How does a binder hold a surface that mixes oily side chains with negative charges? Nonpolar groups gain from being buried, whereas a carboxylate pays for losing its water unless it finds a polar partner. Our site on Helicobacter TsaE, a tRNA threonylcarbamoyladenosine biosynthesis protein, poses this problem with leucines and methionines lying among glutamates. The binder is a nanobody of 118 residues. All structures and binding changes described here are a computational model's predictions, not experimental observations.

Target sequence: MRANLDELDKVAAAILKDDFKGVVLLKGVVGSGKTTLVQACLKHLGLDIQATSPTFSLMHAYSESVFHYDFYMRDLEACLELGMLECLLEKGIHFVEWGDEKLEKILKKYDLAIKVVEIKTESTSRFYTIKIA

Starting nanobody: QVQLQESGGGLVQAGGSLRLSCAASGTISSRNVMGWYRQAPGKEREFVATISRRGSTRYADSVKGRFTISRDNAKNTVYLQMNSLKPEDTAVYYCAVVDWGRELKIYWGQGTQVTVSS

The predicted pose of the binder on its target:
């Protein structure tokens, strides 16, 4: 779906429809708007809190059931040693920036609901592809 | 504020066994993993083993089959049973709690020395 920044509420509603619980893998280049989309999703969930990417801290919890991860600075094996799966397996909504196909394959083994949201930048808008994995 | 108290280190002959214990006090979230890391002189701290509250375990390849991690959730205590010890296992062993609360936090114990003589 195509959207401008002031239309992100519609993208968030599409991602979170039917009271979605599971993992949302956010794909896009640096500056594509992954964290901005997380902010729109928090607003859709009724959370009055600012989204910030947890690049150094690996994870922010915005509530007992809404989590945000950034794996840009870490390799998958190091994260697994820290017990990343135990957090991702908690009931709720898990927004993941910079996850890879190895992580996706691991999560599928645990029968988790997974949505892949791909963000492509166009001149004045962005194109959002939402897939069930 | 989480505090970790390790015990059980010491000197042991190669082929011997030791059991390490670590009790955590303070408030940690239900999304925690307890584990053990070790650091030999002049080397970087390395992963040994972790265990989740649900009992899911991970081990470094170098210790698989010889070391067993376990935990008592009621006591917030993690254990490392170390069998068939080798001189290469000589290190300071650190208890760790990895808490996936509001942000990821890692709490470290002060360490306990394990020395394996040949």
């Amino acid at each position: 779906m195509r959207a401008n920044l002031d239309e992100l509420d519609k993208v968030a509603a599409a991602i979170l429809k039917d009271d979605f619980k599971g993992v949302v893998l956010l794909k896009g280049v640096v500056g594509s708007g992954k964290t901005t989309l997380v902010q729109a999703c928090l607003k859709h969930l009724g959370l009055d809190i600012q989204a910030t990417s947890p690049t150094f801290s690996l994870m922010h919890a915005y509530s007992e059931s809404v989590f945000h991860y950034d794996f840009y600075m870490r390799d998958l094996e190091a994260c697994l040693e820290l017990g990343m799966l135990e957090c991702l397996l908690e009931k709720g909504i898990h927004f993941v920036e910079w996850g890879d196909e190895k992580l996706e394959k691991i999560l599928k083994k645990y029968d988790l609901a997974i949505k892949v949201v791909e963000i492509k930048t166009e001149s004045t808008s962005r194109f959002y592809t939402i897939k069930i994995a | 504020q989480v505090q970790l108290q390790e015990s059980g280190g010491g000197l042991v002959q190669a082929g011997g066994s030791l059991r390490l214990s670590c009790a955590a006090s303070g408030t940690i979230s239900s999304r925690n993993v307890m584990g053990w890391y070790r650091q030999a002189p002049g080397k970087e701290r390395e992963f040994v083993a972790t265990i989740s509250r649900r009992g899911s375990t991970r081990y470094a390849d170098s210790v698989k089959g010889r070391f067993t991690i376990s935990r008592d959730n009621a006591k917030n205590t993690v254990y490392l049973q170390m069998n068939s010890l080798k001189p290469e296992d000589t290190a300071v062993y650190y208890c760790a709690v990895v808490d996936w609360g509001r942000e990821l936090k890692i709490y470290w114990g002060q360490g306990t020395q394990v020395t394996v003589s040949s």

Residues are numbered sequentially along each chain, with no antibody numbering scheme. Of the nanobody's three binding loops, CDR1 and CDR2 begin with arginines facing target glutamates, while CDR3 lies against a largely nonpolar patch and a neighbouring strand.

## Trial 1: I28L+R102P+K105Q

The binder's Arg102, in CDR3, makes a backbone-to-backbone hydrogen bond with target Ala61. Its Ile28 in CDR1 and Lys105 in CDR3 have no lasting contact with the target. With I28L+R102P+K105Q, the binder is predicted to hold the target less firmly, so we keep the starting design.

Pro102 retains the hydrogen bond, and the other new residues still find no steady partner. The contacts do not explain the loss, and we cannot assign it to any one replacement.

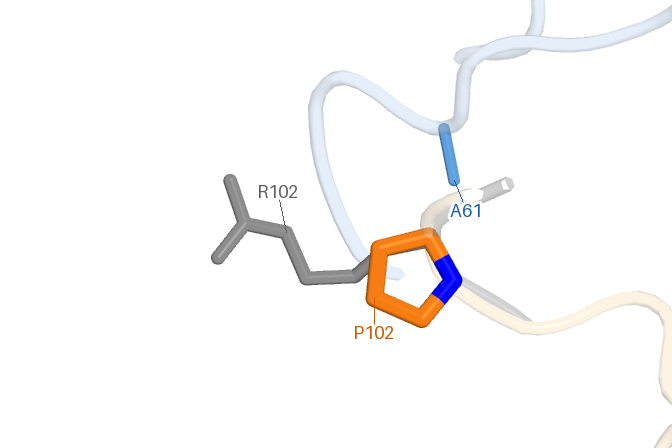
R102P beside target Ala61, with the old side chain in gray, the new one in orange and the target in blue. Throughout, dashed lines are the polar contacts of just the one model drawn; some don't hold up in repeat predictions, and the text doesn't count them.

## Trial 2: R102T

Here Arg102, bonded through its backbone to target Ala61, changes alone to the smaller, uncharged threonine. The prediction classes R102T as affinity-neutral, and it is not adopted.

The backbone bond persists, although the binder's Trp100 loses contact with target Tyr69. Arginine's length and charge appear dispensable here.

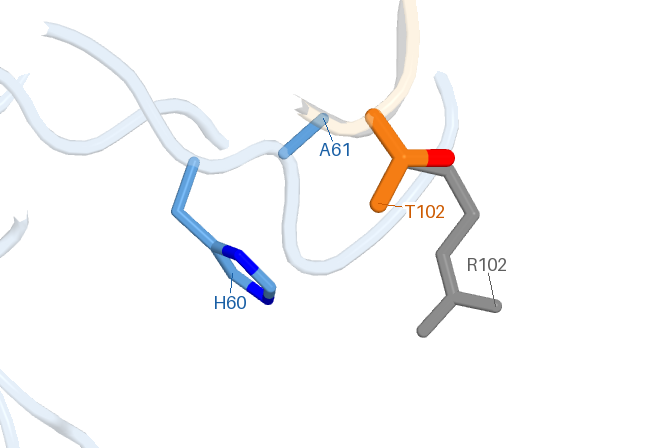
R102T with target His60 and Ala61.

## Trial 3: R102K

Lysine preserves the positive charge of Arg102, the backbone partner of target Ala61. If we introduce R102K, what we see is steady predicted binding, and the starting design stays.

Lys102 makes the same bond, and the binder's neighbouring Glu103 now rests against target Ser57. An added contact evidently need not bring an advantage.

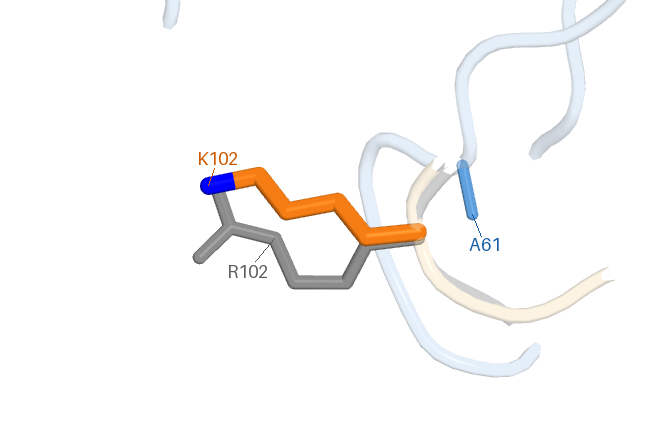
R102K with target Ala61.

## Trial 4: R102V

Valine puts a short, branched hydrocarbon in place of Arg102, opposite target Ala61. With R102V, the modelled binder holds the target about as firmly as before, so the replacement is not carried forward.

Again the hydrogen bond survives. Threonine, lysine and valine are probably all tolerated because this interaction uses main-chain atoms that they share.

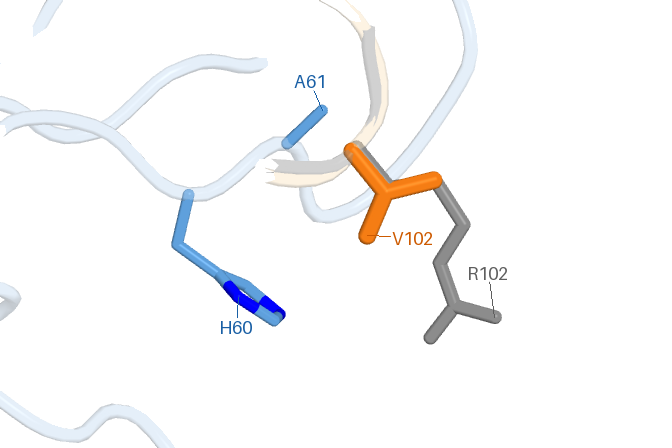
R102V with target His60 and Ala61.

## Trial 5: V98R

Val98 in the binder's CDR3 sits against target Leu82, and V98R makes it long and charged. This mutant is computed to be affinity-reducing and is set aside.

Arg98 still touches Leu82, and binder Glu103 gains contact with target Ser57, but binder Arg54 loses its salt bridge to target Glu90. A bulky charged group probably suits a leucine neighbour poorly, even on an acidic target.

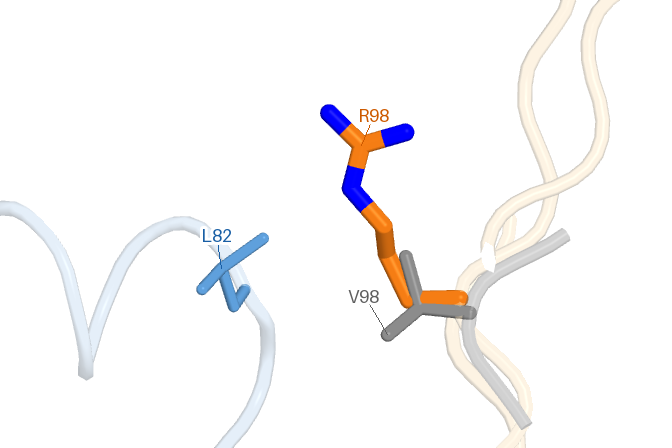
V98R with target Leu82.

## Trial 6: R31P+V33F+R58K

In CDR1, Arg31 forms a salt bridge with target Glu64 and lies against Phe67 and Glu90, while Val33 touches target Glu86. In CDR2, Arg58 pairs with target Glu77 and contacts Leu80. If we introduce R31P+V33F+R58K, we see much looser predicted binding, and the starting design remains.

The model cannot place this binder reliably, so there are no new contacts to read. Removing arginines, constraining the backbone and adding bulk could each contribute.

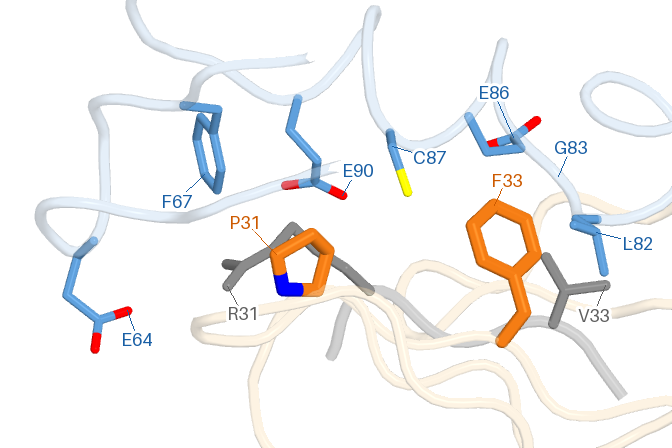
R31P and V33F with target Glu64, Phe67, Leu82, Gly83, Glu86, Cys87 and Glu90.

## Trial 7: L104G

Leu104 in CDR3 makes a nonpolar contact with target Leu58, and glycine removes its side chain. With L104G, the binder is predicted to hold the target far less firmly, and the change is discarded.

No dependable bound arrangement emerges. Likely causes are the missing hydrophobic contact and a more flexible loop, which costs more to order on binding.

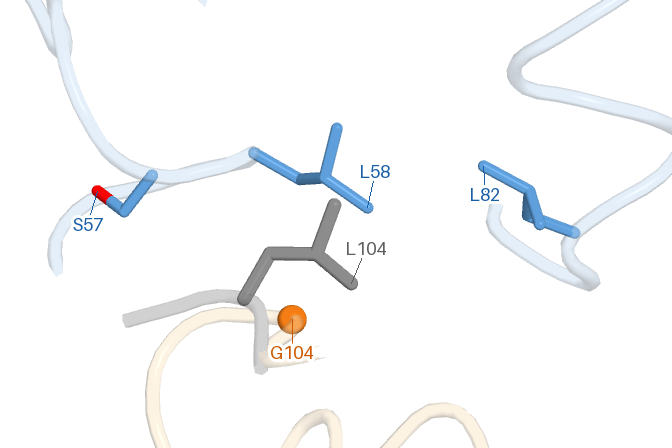
L104G with target Ser57, Leu58 and Leu82.

## Trial 8: L104M

L104M exchanges the same leucine, the partner of target Leu58, for a longer, unbranched side chain. The predicted classification is affinity-enhancing, and this becomes the best design so far.

Met104 keeps the Leu58 contact. Binder Glu103 gains target Ser57 and binder Trp100 loses target Tyr69, but both shifts have appeared before without benefit. Methionine may simply fit Leu58 better while supplying the nonpolar bulk that glycine lacks.

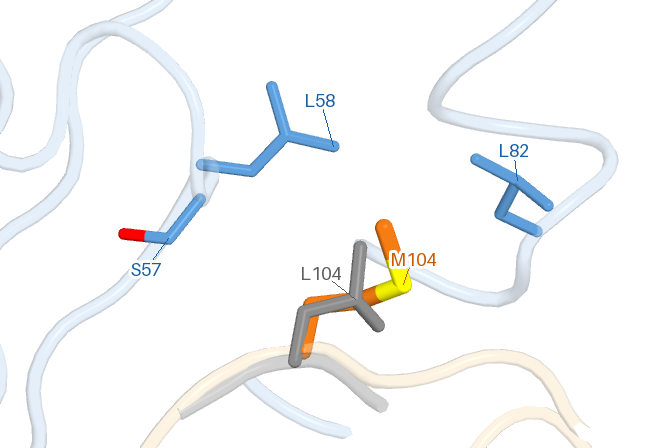
L104M with target Ser57, Leu58 and Leu82.

## Trial 9: R31Y

In the design carrying Met104, CDR1's Arg31 lies against target Phe67 and Glu90. If we introduce R31Y, the computed binding is much looser, so arginine stays.

Tyr31 touches the same residues, which leaves the large loss unexplained by contacts. Perhaps a flexible, positive side chain suits these acidic surroundings better than a neutral ring.

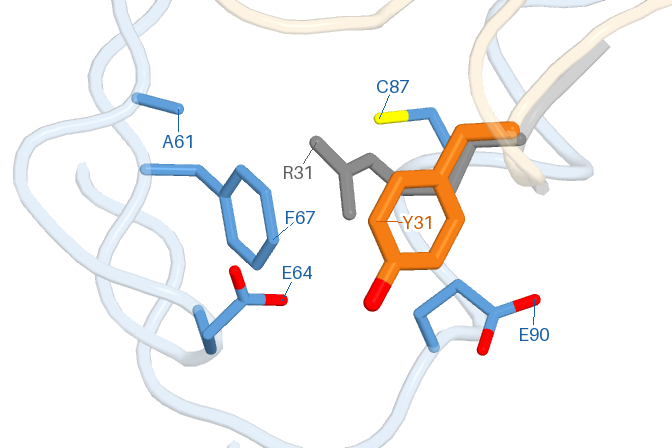
R31Y with target Ala61, Glu64, Phe67, Cys87 and Glu90.

## Trial 10: R102G+M104L+K105G

Within CDR3, Arg102 bonds to the backbone of target Ala61, Met104 meets target Leu58, and Lys105 has no regular partner. With R102G+M104L+K105G, the binder is expected to hold the target far less firmly. We continue with L104M alone.

The Ala61 and Leu58 contacts remain, but the interface shifts elsewhere. Binder Arg31 leaves target Glu90 and hydrogen-bonds to Tyr69 and the Cys87 backbone, while binder Tyr37 bonds to the backbone of target Glu81. Target Glu86 loses its hydrogen bond to binder Ser52 and its salt bridge to binder Arg54. Returning to leucine undoes an earlier gain and the glycines may slacken the loop, but their shares cannot be separated.

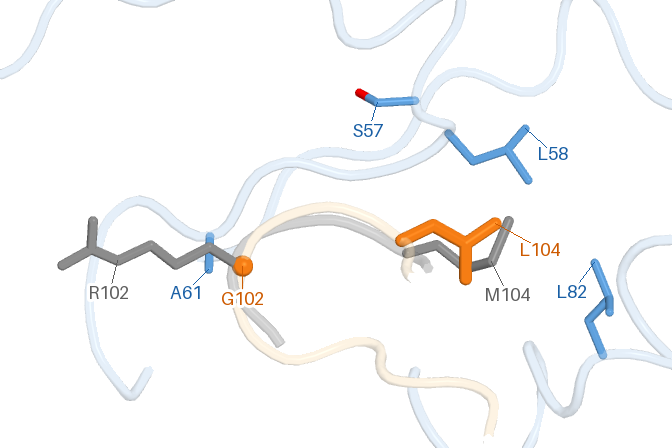
M104L and R102G with target Ser57, Leu58, Ala61 and Leu82.

## Trial 11: W100M

Trp100 in CDR3 spreads across target Leu58, Met59, Leu82, Gly83, Met84 and Cys87, and hydrogen-bonds to the Leu82 backbone. The W100M mutant is predicted to be strongly affinity-reducing and is not kept.

Met100 reaches only Met59, Gly83 and Cys87, without the hydrogen bond. Binder Tyr37 and Met104 pick up target Leu82, and Tyr37 bonds to the backbone of target Glu81. However, the Ser52 and Arg54 bonds to target Glu86 disappear again, as does Arg31's contact with target Glu90. Being hydrophobic seems insufficient here, since tryptophan also offers a broad ring and a hydrogen-bond donor.

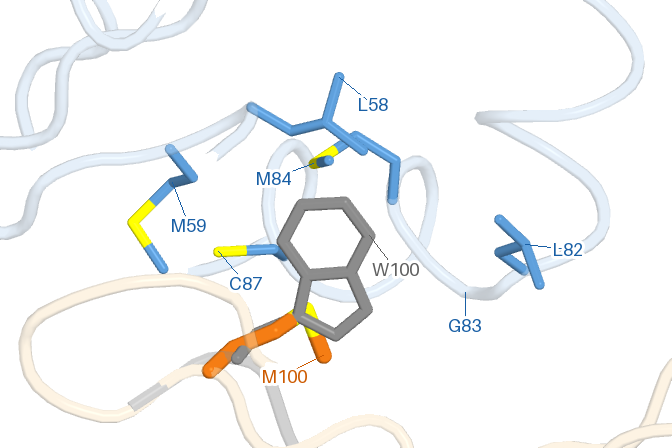
W100M with target Leu58, Met59, Leu82, Gly83, Met84 and Cys87.

## Trial 12: R54K+S56R+R102L

In CDR2, Arg54 forms salt bridges with target Glu86 and Glu90, and Ser56 just grazes Glu86. In CDR3, Arg102 has its backbone bond to target Ala61. If we introduce R54K+S56R+R102L, we see tighter predicted binding. All three join L104M in the best design so far.

Arg56 takes over the salt bridge to Glu86, Lys54 only brushes Glu90, and Leu102 preserves the backbone bond. Position 56 may offer a better approach to Glu86, although no variant isolates that effect.

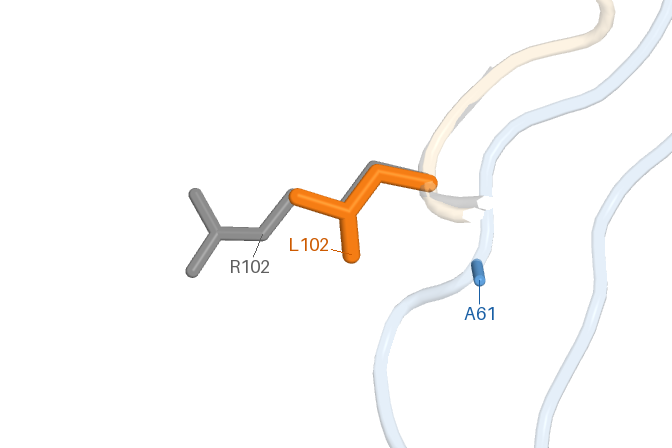
R102L with target Ala61.

## Trial 13: S52E

Ser52 in CDR2 sits against target Glu86 and hydrogen-bonds to it. With S52E, the modelled binder holds the target less firmly, so serine is retained.

Glu52 touches target Gly83 and Glu86, bringing negative charges together. The hydrogen bond is gone, as is binder Arg56's salt bridge to Glu86. Repulsion that disturbs this polar network is the likely reason.

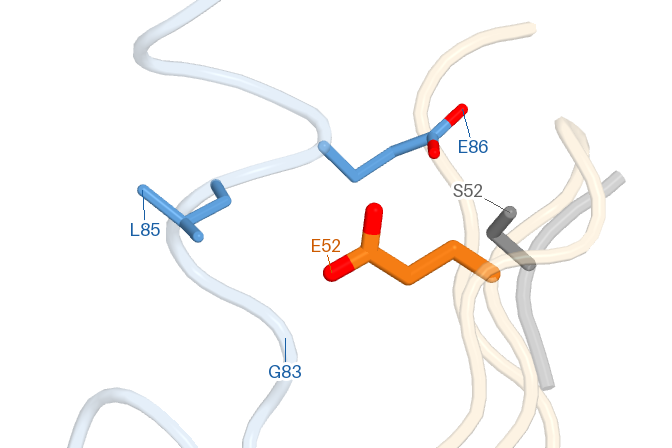
S52E with target Gly83, Leu85 and Glu86.

## Trial 14: W100E+G101D+L102S

In CDR3, Trp100 covers the nonpolar patch and now bonds to the backbones of target Leu82 and Gly83. Gly101 lightly touches target Met59 and Ala61, and Leu102 bonds to the Ala61 backbone. The prediction classes W100E+G101D+L102S as strongly affinity-reducing, and the best design so far is unchanged.

The binder's position on the target becomes uncertain. Trading nonpolar surface for carboxylates near an acidic site is plausibly costly, though the three replacements share the result.

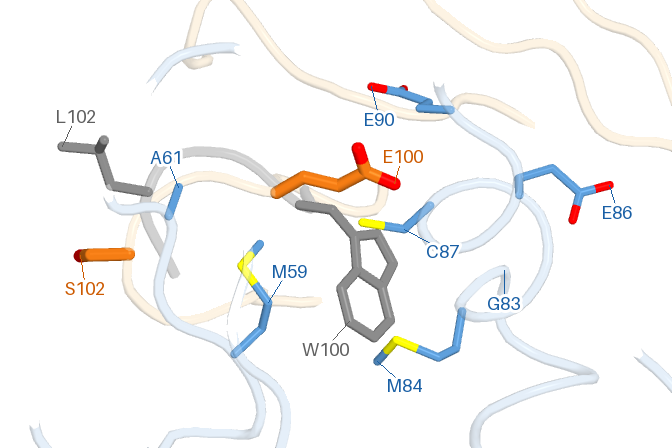
W100E and L102S with target Met59, Ala61, Gly83, Met84, Glu86, Cys87 and Glu90.

## Trial 15: V98A

Alanine trims CDR3's Val98, which rests on target Leu82. If we introduce V98A, the predicted binding is looser, and valine stays.

Ala98 still reaches Leu82, while binder Val33 and Arg56 gain packing against target Leu82 and Glu86, respectively. These contacts alone do not explain the loss. Taken with V98R, the result suggests that a medium-sized nonpolar side chain covers Leu82 better.

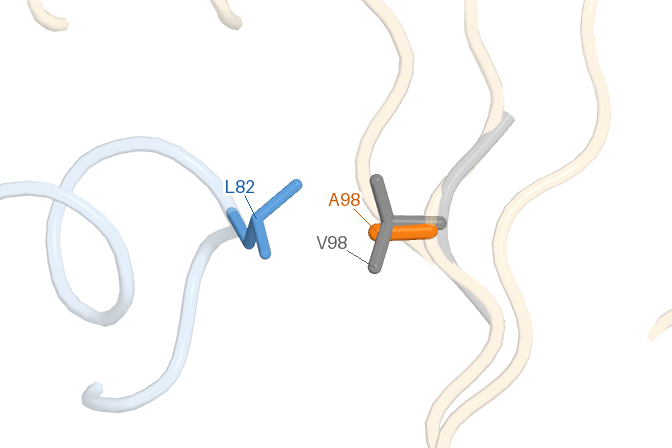
V98A with target Leu82.

## What this target asks of a binder

The overall best design comes from trial 12 and carries R54K+S56R+R102L+L104M. It is predicted to bind far better than the starting nanobody, with a confidently modelled interface.

Final sequence: QVQLQESGGGLVQAGGSLRLSCAASGTISSRNVMGWYRQAPGKEREFVATISRKGRTRYADSVKGRFTISRDNAKNTVYLQMNSLKPEDTAVYYCAVVDWGLEMKIYWGQGTQVTVSS

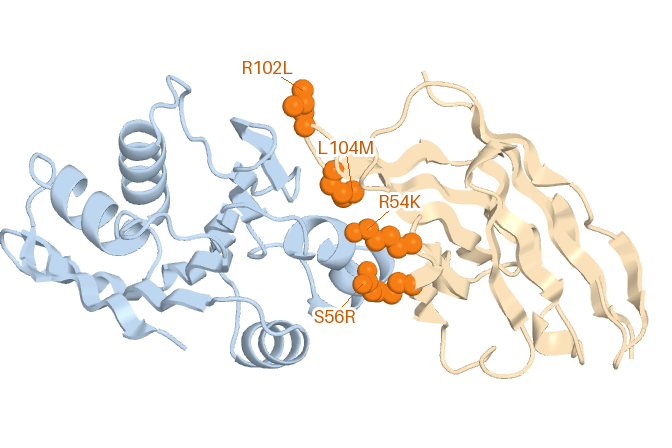
The whole final complex, with the target in pale blue, the binder in pale orange and side chains that differ from the start as orange spheres.

The predictions favor a nonpolar centre built from the binder's CDR3: tryptophan at 100 for broad packing and hydrogen bonds to the target backbone, valine at 98 against target Leu82, and methionine at 104 against target Leu58. Binder position 102 meets target Ala61 through its backbone and accepts varied side chains.

Around that centre, they favor positive or hydrogen-bonding partners for the target's glutamates. The binder's Ser52 and Arg56 engage target Glu86, and its Arg31 lies against target Phe67 and Glu90. Its Arg58 pairs with target Glu77, though neither position 56 nor 58 is tested alone.

The predictions argue against a negative charge facing target Glu86, tyrosine at binder position 31, shrinking or charging position 98, giving up the ring at 100, and stripping the side chain from 104.